User: Which surface of bacterial carboxymethylenebutenolidase does this nanobody cover?

Target: MVSFHGLLHSPENVSVVKPIRTKILALHGYEDPMVPVSQVTAFENEMTNAHADWQVHVYGNTKHAFTNPQANDPNLGTVYNNVADKRSWVTMKSFFEEIFKT

Starting nanobody: QVQLVETGGGLVQAGGSLRLSCAASGNSSSFILMGWYRQAPGKQRELVAAIYNRGDTKYADSVQGRFTISRDNAKNAVYLQMNSLTPEDTAVYFCNAYPMLDSMRIILEPYWGQGTQVTVSS

Predicted complex (target, then binder):
Amino acid sequence: MVSFHGLLHSPENVSVVKPIRTKILALHGYEDPMVPVSQVTAFENEMTNAHADWQVHVYGNTKHAFTNPQANDPNLGTVYNNVADKRSWVTMKSFFEEIFKT
Amino acid sequence: QVQLVETGGGLVQAGGSLRLSCAASGNSSSFILMGWYRQAPGKQRELVAAIYNRGDTKYADSVQGRFTISRDNAKNAVYLQMNSLTPEDTAVYFCNAYPMLDSMRIILEPYWGQGTQVTVSS
């Protein structure tokens, strides 16, 4: 799974941790108001406990919806960031390069 | 469920050209990445070409300059133009597609087509 500015939630109703067999790439804006730092840490712990192959990439000065050129609502915290959009795209392509070789 | 259907395979003489098409049907999602793979008898399936929804492309070294991948996002279709074919291009060609769950999440379990035979005679 690749996640661009995702909410990084697990279902709260899940009481049983299952192994995650897919590779995980999360592309996260540091200032995303929808995802507090504690929630990123909880996601990382969940992925570790599920024995997932996981990565979290964090972009400084970057909010929610940073890949959407039409995002322009600083009060909601949805703001396009051209640099983070380009960097996250390159990182996603590099992640698929690993999949292509297998 | 999404179904991928390849068309355009067949028999062609060396030096010839062929165009493969693959279209998704069913309750189709948007696809971040669509591609063509091939498998010759006794060999592993290998990447031939892939194309992202923004148009970025990837080619295997063995086909670079001879093959061209393209896509039509509105039709959820991917195409492979194959030029200067050699007998070494003989294989079953499969398309695949990686679905997006939503605008933010990509599933790494792609849909696969059933394959189309390409045979290049000398």
């Amino acid at each position: 799974m690749v996640s661009f500015h995702g909410l990084l939630h697990s279902p709260e109703n899940v009481s049983v941790v299952k192994p995650i067999r897919t590779k995980i790439l999360a592309l996260h804006g540091y200032e995303d108001p929808m995802v507090p730092v504690s929630q990123v840490t909880a996601f990382e712990n969940e992925m570790t406990n599920a024995h997932a192959d996981w990565q979290v990439h964090v972009y400084g000065n970057t909010k929610h919806a940073f890949t959407n050129p039409q995002a322009n609502d600083p009060n909601l915290g949805t703001v396009y960031n051209n640099v983070a959009d380009k960097r996250s795209w390159v990182t996603m392509k590099s992640f698929f390069e690993e999949i292509f070789k297998t | 469920q999404v179904q991928l259907v390849e068309t355009g395979g067949g028999l062609v003489q060396a030096g010839g050209s062929l165009r493969l098409s693959c279209a998704a049907s069913g309750n189709s999602s948007s696809f971040i990445l669509m591609g063509w793979y091939r498998q010759a008898p006794g060999k592993q399936r290998e990447l031939v070409a892939a194309i992202y929804n923004r148009g970025d492309t990837k080619y295997a070294d063995s086909v670079q300059g001879r093959f061209t991948i393209s896509r039509d996002n509105a039709k959820n279709a991917v195409y492979l133009q194959m030029n200067s074919l050699t007998p070494e291009d003989t294989a079953v060609y499969f398309c695949n597609a990686y679905p997006m769950l939503d605008s933010m999440r990509i599933i790494l379990e792609p849909y696969w087509g059933q394959g189309t035979q390409v045979t290049v005679s000398s």

Model: Mainly a helical face of the target, with hydrophobic Trp89, Met92, Phe96 and Phe100 alongside charged Asp85, Lys93 and Glu97. The binder's CDR3 also reaches the target's N-terminus. Numbering is sequential along each chain, without an antibody scheme. All structures and binding outcomes here are computed, not measured.

User: In which direction does p.Arg54His/p.Asp56Ala push the nanobody's binding?

Model: Sharply downward, in the prediction. These CDR2 substitutions remove salt bridges to target Asp85 and Lys93 and a hydrogen bond to Trp89, and the pose shifts. Lost charge pairing is the likely cost.

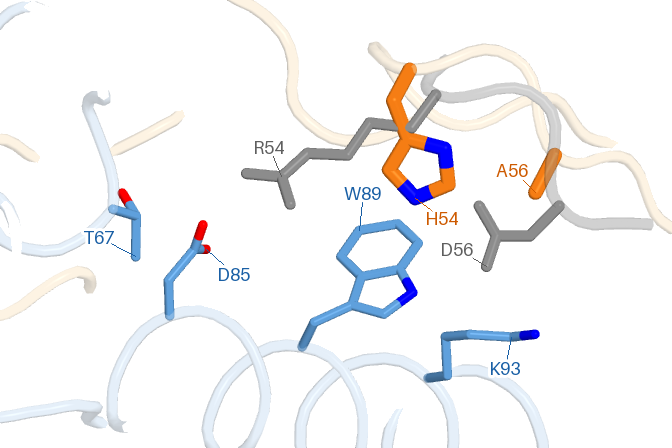
Close-up of p.Arg54His/p.Asp56Ala near Asp85, Trp89 and Lys93, with old side chains gray, new ones orange and target residues blue. In every panel, a dashed line is a polar contact in that particular model; the description keeps to bonds found in a majority of the models.

User: Give a verdict on p.Tyr98Asn/p.Arg105Tyr: tighter, looser or the same?

Model: About the same predicted binding, so the start stays. In CDR3, position 98 loses target Phe96, while Tyr105 trades target Met1 for Ser3, Gly6 and a hydrogen bond to Leu7's backbone. Gains may offset losses.

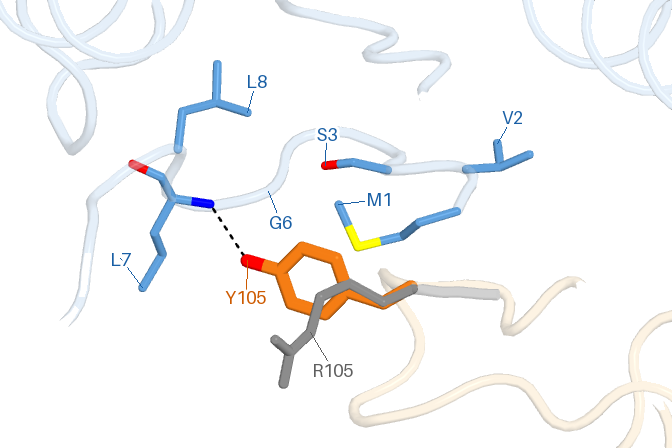
Close-up of p.Arg105Tyr near target Ser3, Gly6 and Leu7.

User: How would p.Arg105Leu/p.Leu108Gly change engagement with the target?

Model: It strengthens predicted engagement, giving the best design so far. Gly108 gives up leucine's packing on target Phe95, Phe96 and Ile99, but the pose shifts: Leu105 forms a backbone hydrogen bond with target Leu27, and binder Ile106 reaches Phe43. Glycine's flexibility may help CDR3 settle along the target's strand, though neither substitution is tested alone.

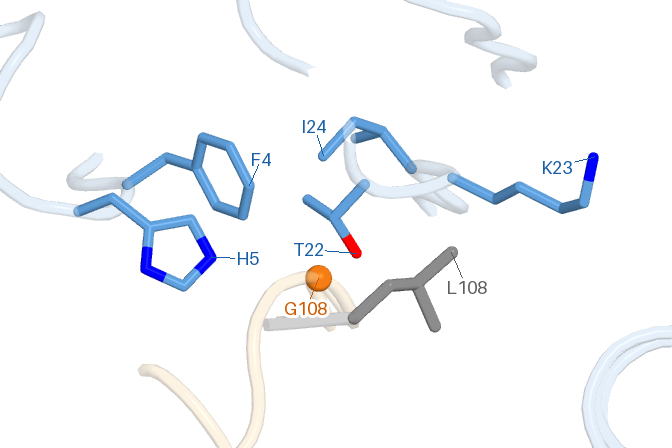
Close-up of p.Leu108Gly near target Thr22, Lys23 and Ile24, with the old binder laid onto the new pose.

User: From there, which way does p.Tyr52Gln/p.Met104Gln move binding?

Model: Far downward, as modelled. Tyr52 in CDR2 spans target Trp89, Met92, Lys93 and Phe96; glutamine keeps just the first two. Gln104 picks up target Val35, which apparently cannot compensate for the missing ring.

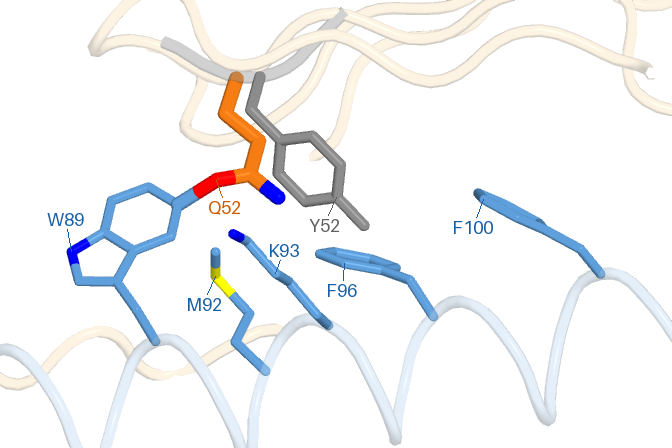
Close-up of p.Tyr52Gln near target Trp89, Met92, Lys93 and Phe96.

User: Is p.Leu101Gln/p.Leu105Thr tighter, looser or the same?

Model: Much the same in the model, so it is not kept. In CDR3, Gln101 gains target Phe4, and Thr105 retains the bond to target Leu27, consistent with a backbone interaction that needs no leucine.

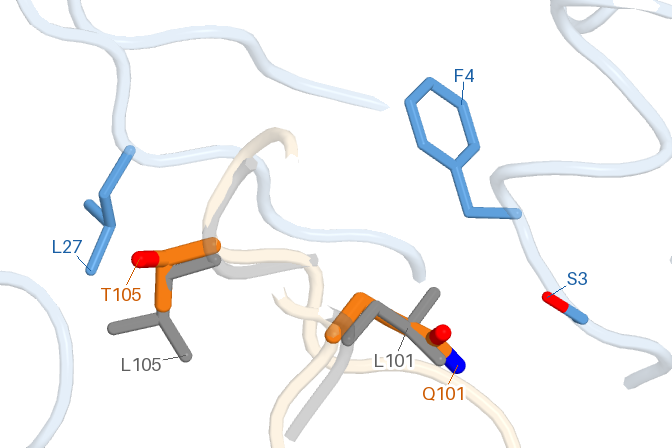
Close-up of p.Leu101Gln/p.Leu105Thr near target Ser3, Phe4 and Leu27.

User: What does p.Leu101His/p.Met104Ser do to engagement?

Model: Predicted engagement is essentially unchanged, and the variant is set aside. Both original side chains only graze the target. His101 brushes target Val2 and Ser104 has no stable partner, so little seems at stake.

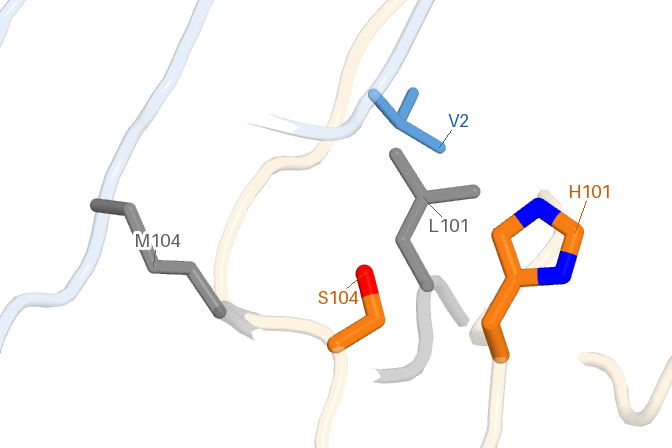
Close-up of p.Leu101His/p.Met104Ser near target Val2, with the old binder overlaid on the new pose.

User: Where does p.Tyr52Asp/p.Asn53Asp send binding?

Model: Steeply downward, by prediction. Of tyrosine's target partners, Asp52 retains only Trp89, which position 53 no longer even brushes, and the pose moves. Short, charged side chains probably suit this largely hydrophobic patch poorly.

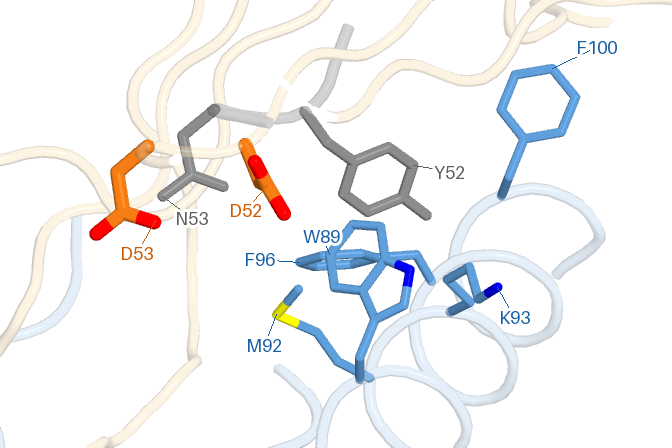
Close-up of p.Tyr52Asp/p.Asn53Asp near target Trp89, Met92 and Phe96.

User: Your verdict on p.Tyr52Asp/p.Leu105Phe?

Model: Much looser predicted binding. Asp52 again holds only target Trp89, while Phe105 swaps the backbone bond with target Leu27 for packing against Thr67. Either loss could contribute.

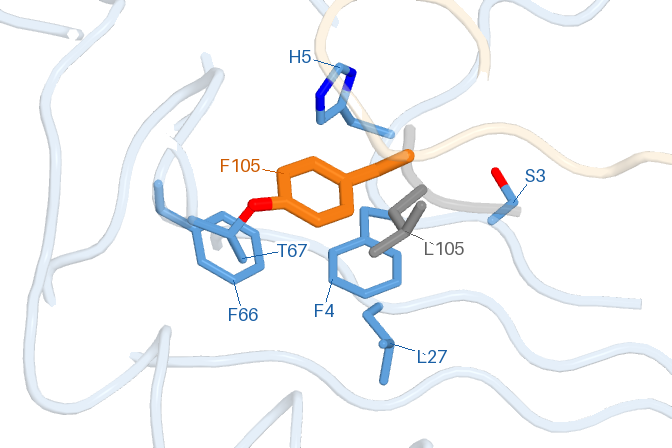
Close-up of p.Leu105Phe near target Leu27, Phe66 and Thr67.

User: How does p.Ala50Val/p.Asp56Ile affect engagement?

Model: It weakens modelled engagement. In CDR2, Val50 rests on target Phe100 as alanine does, but Ile56 cannot form aspartate's salt bridge with target Lys93, the likelier cause.

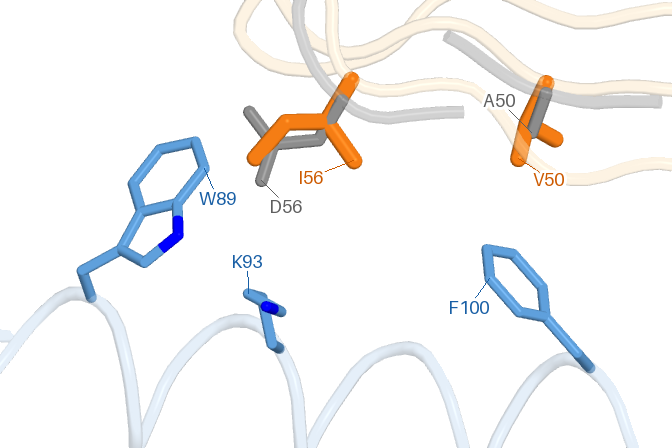
Close-up of p.Ala50Val/p.Asp56Ile near target Trp89, Lys93 and Phe100.

User: In which direction does p.Gly108Ser/p.Glu109Thr push binding?

Model: Hardly anywhere in the prediction, so Gly108 and Glu109 stay. Both new CDR3 residues hydrogen-bond to target Thr22, and Ser108 also to Lys23. However, the pose shifts and binder Ile106 loses target Phe4 and Phe43, perhaps cancelling the gain.

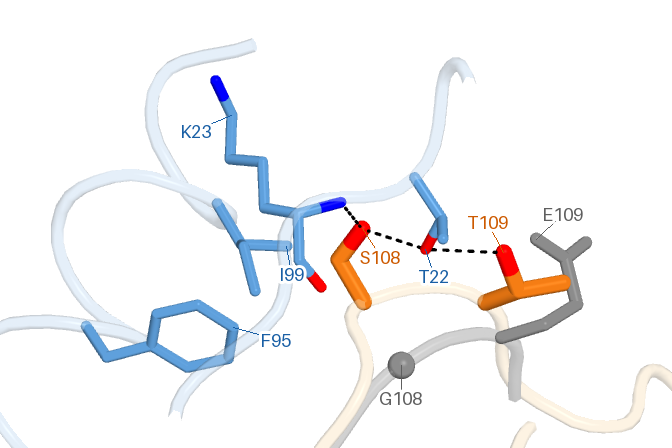
Close-up of p.Gly108Ser/p.Glu109Thr near target Thr22, Lys23 and Ile99, with the old binder overlaid on the new pose.

User: Tighter, looser or the same with p.Tyr98Ile/p.Ser103Thr?

Model: Looser, as computed. Ile98 keeps target Phe96 and adds Phe100, while position 103 remains marginal. But the pose moves, and binder Leu33, Leu47 and Ala50 all lose Phe100, which may outweigh the new contact.

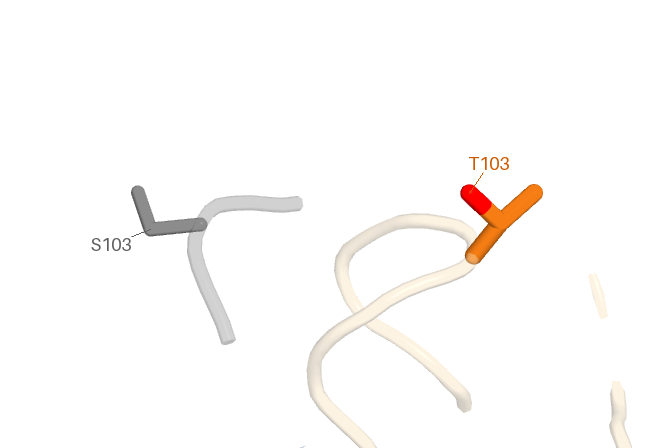
Close-up of p.Ser103Thr, with the old binder overlaid on the new pose and no target residue near enough to draw.

User: How would p.Leu33Gln/p.Ser103Lys change engagement?

Model: Predicted engagement weakens. Leu33 in CDR1 touches target Phe96 and Phe100; polar glutamine keeps only Phe96, and Lys103 finds no lasting partner. In the shifted pose, binder Leu47 and Ala50 also leave Phe100, suggesting that covering this ring matters.

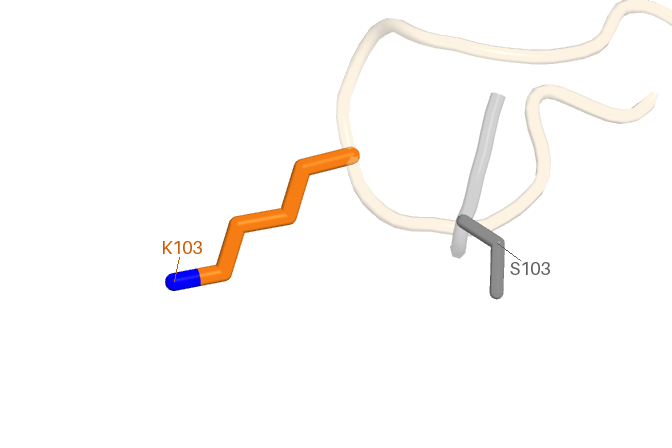
Close-up of p.Ser103Lys, with the old binder overlaid on the new pose and no target residue in drawing range.

User: Which way does binding go with p.Ile32Trp/p.Asp102Thr?

Model: Strongly downward, in the model. In CDR1, Trp32 keeps isoleucine's contacts with target Met92 and Phe96 but loses Trp89, and binder Tyr52 loses Met92. Position 102 skims target His64 either way, so crowding by tryptophan is plausible.

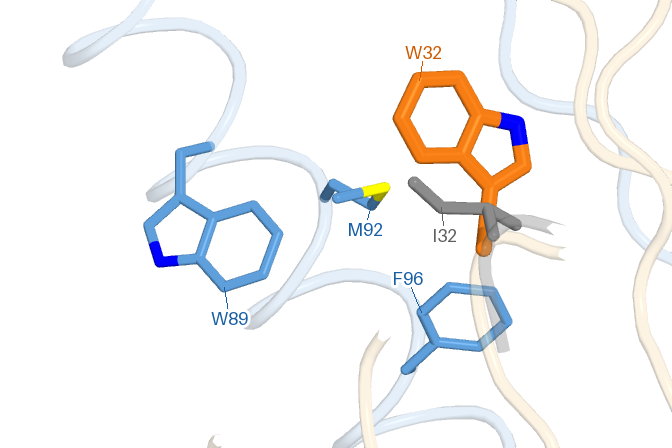
Close-up of p.Ile32Trp near target Trp89, Met92 and Phe96.

User: What is the verdict on p.Tyr52Gln/p.Lys58Leu?

Model: Far looser, by prediction. Gln52 holds only target Trp89. Leu58 in CDR2 keeps target Phe100 but forfeits lysine's salt bridge to Glu97, and binder Asp56 loses its bridge to Lys93. Packing and charge pairing suffer together.

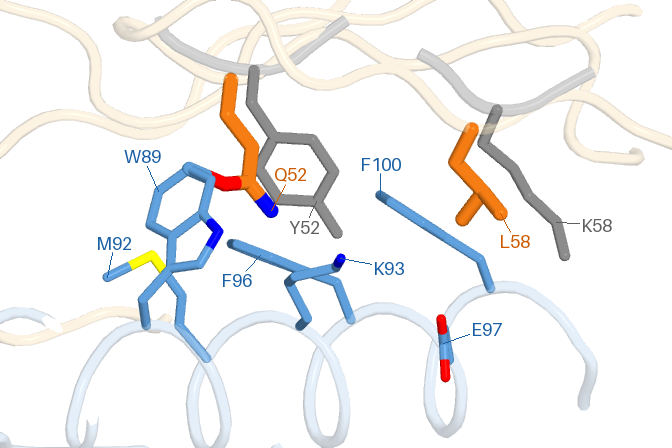
Close-up of p.Tyr52Gln/p.Lys58Leu near target Trp89, Lys93, Glu97 and Phe100.

User: What happens to engagement with p.Asn53Ser/p.Ser103Pro?

Model: It strengthens in the prediction, making this the best design so far. Position 53 still just brushes target Trp89. Pro103 packs against target Val35, where serine only skims His64. Binder Met104 gains target Val40 and Phe43, and Leu105 gains Phe66. Proline may stiffen CDR3 in a useful shape, although its contribution is not isolated.

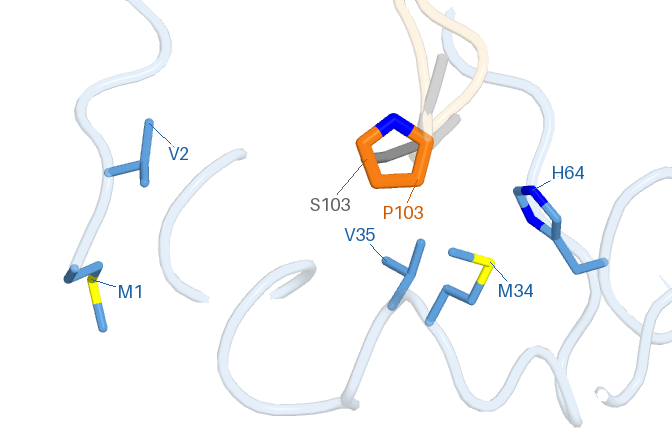
Close-up of p.Ser103Pro near target Met34, Val35 and His64.

User: From that design, where does p.Tyr52Trp/p.Pro103Met push binding?

Model: Far downward, as predicted. Trp52 keeps tyrosine's partners and adds target Phe100, so its contacts do not explain the drop. Met103 trades target Val35 for His5 and Met34, and binder Met104 loses Val40, possibly because the loop relaxes without proline.

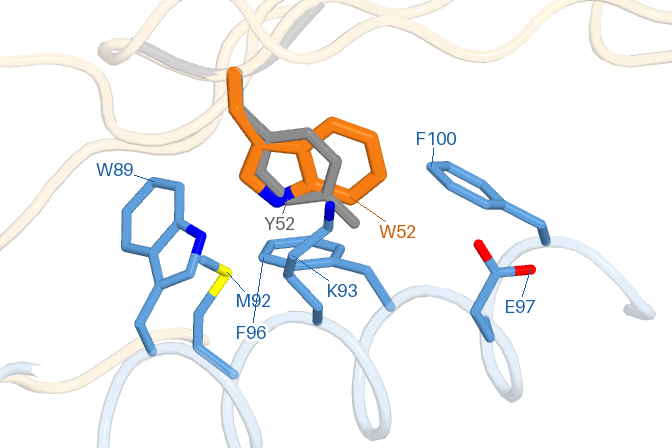
Close-up of p.Tyr52Trp near target Trp89, Phe96 and Phe100.

User: Is p.Leu33Phe/p.Tyr98Val tighter, looser or the same?

Model: Much looser, in the model. Both positions keep their contacts, with Phe33 adding target Thr102 and Val98 adding target Phe100. Yet binder Leu47 and Ala50 lose Phe100, and Lys58 loses packing on Glu97. The reshaped cluster may displace its neighbors.

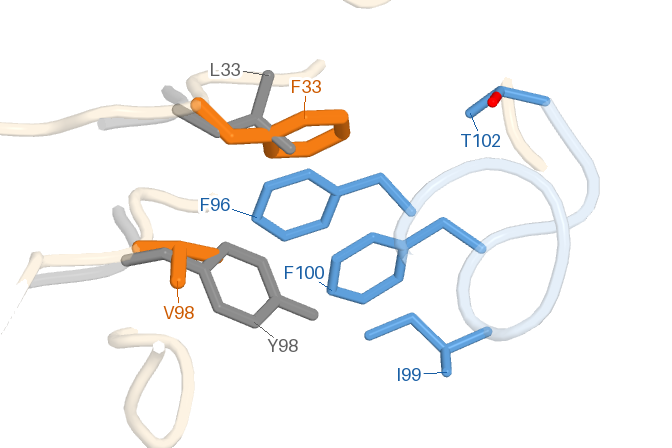
Close-up of p.Leu33Phe/p.Tyr98Val near target Phe96, Phe100 and Thr102.

User: Which design is best overall?

Model: The one carrying p.Asn53Ser/p.Ser103Pro/p.Arg105Leu/p.Leu108Gly. It has a confidently modelled interface and far better predicted binding than the start.

Final nanobody: QVQLVETGGGLVQAGGSLRLSCAASGNSSSFILMGWYRQAPGKQRELVAAIYSRGDTKYADSVQGRFTISRDNAKNAVYLQMNSLTPEDTAVYFCNAYPMLDPMLIIGEPYWGQGTQVTVSS

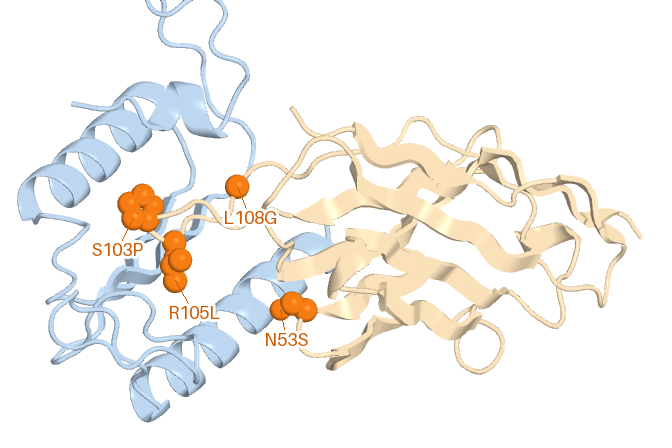
The final complex, with the target pale blue, the binder pale orange and side chains that differ from the start as orange spheres.

User: What does this target want from a binder?

Model: The predictions favor hydrophobic cover over its helical face: binder Ile32 and Tyr52 against Trp89, Met92 and Phe96, Tyr98 against Phe96, and Leu33, Leu47 and Ala50 against Phe100. Around these, binder Arg54, Asp56 and Lys58 supply opposite charges to target Asp85, Lys93 and Glu97.

In CDR3, they favor Pro103 and Gly108 flanking a hydrophobic stretch, with Met104 and Ile106 on target Phe4 and Phe43, and the backbones of Leu105 and Ile107 bonded to target Leu27 and Leu25.

Substitutions come in pairs, so individual effects are inferred. Still, the predictions argue against replacing Tyr52, adding bulk at binder positions 32 or 33, breaking the salt bridges, or gaining a contact at the expense of the surrounding packing.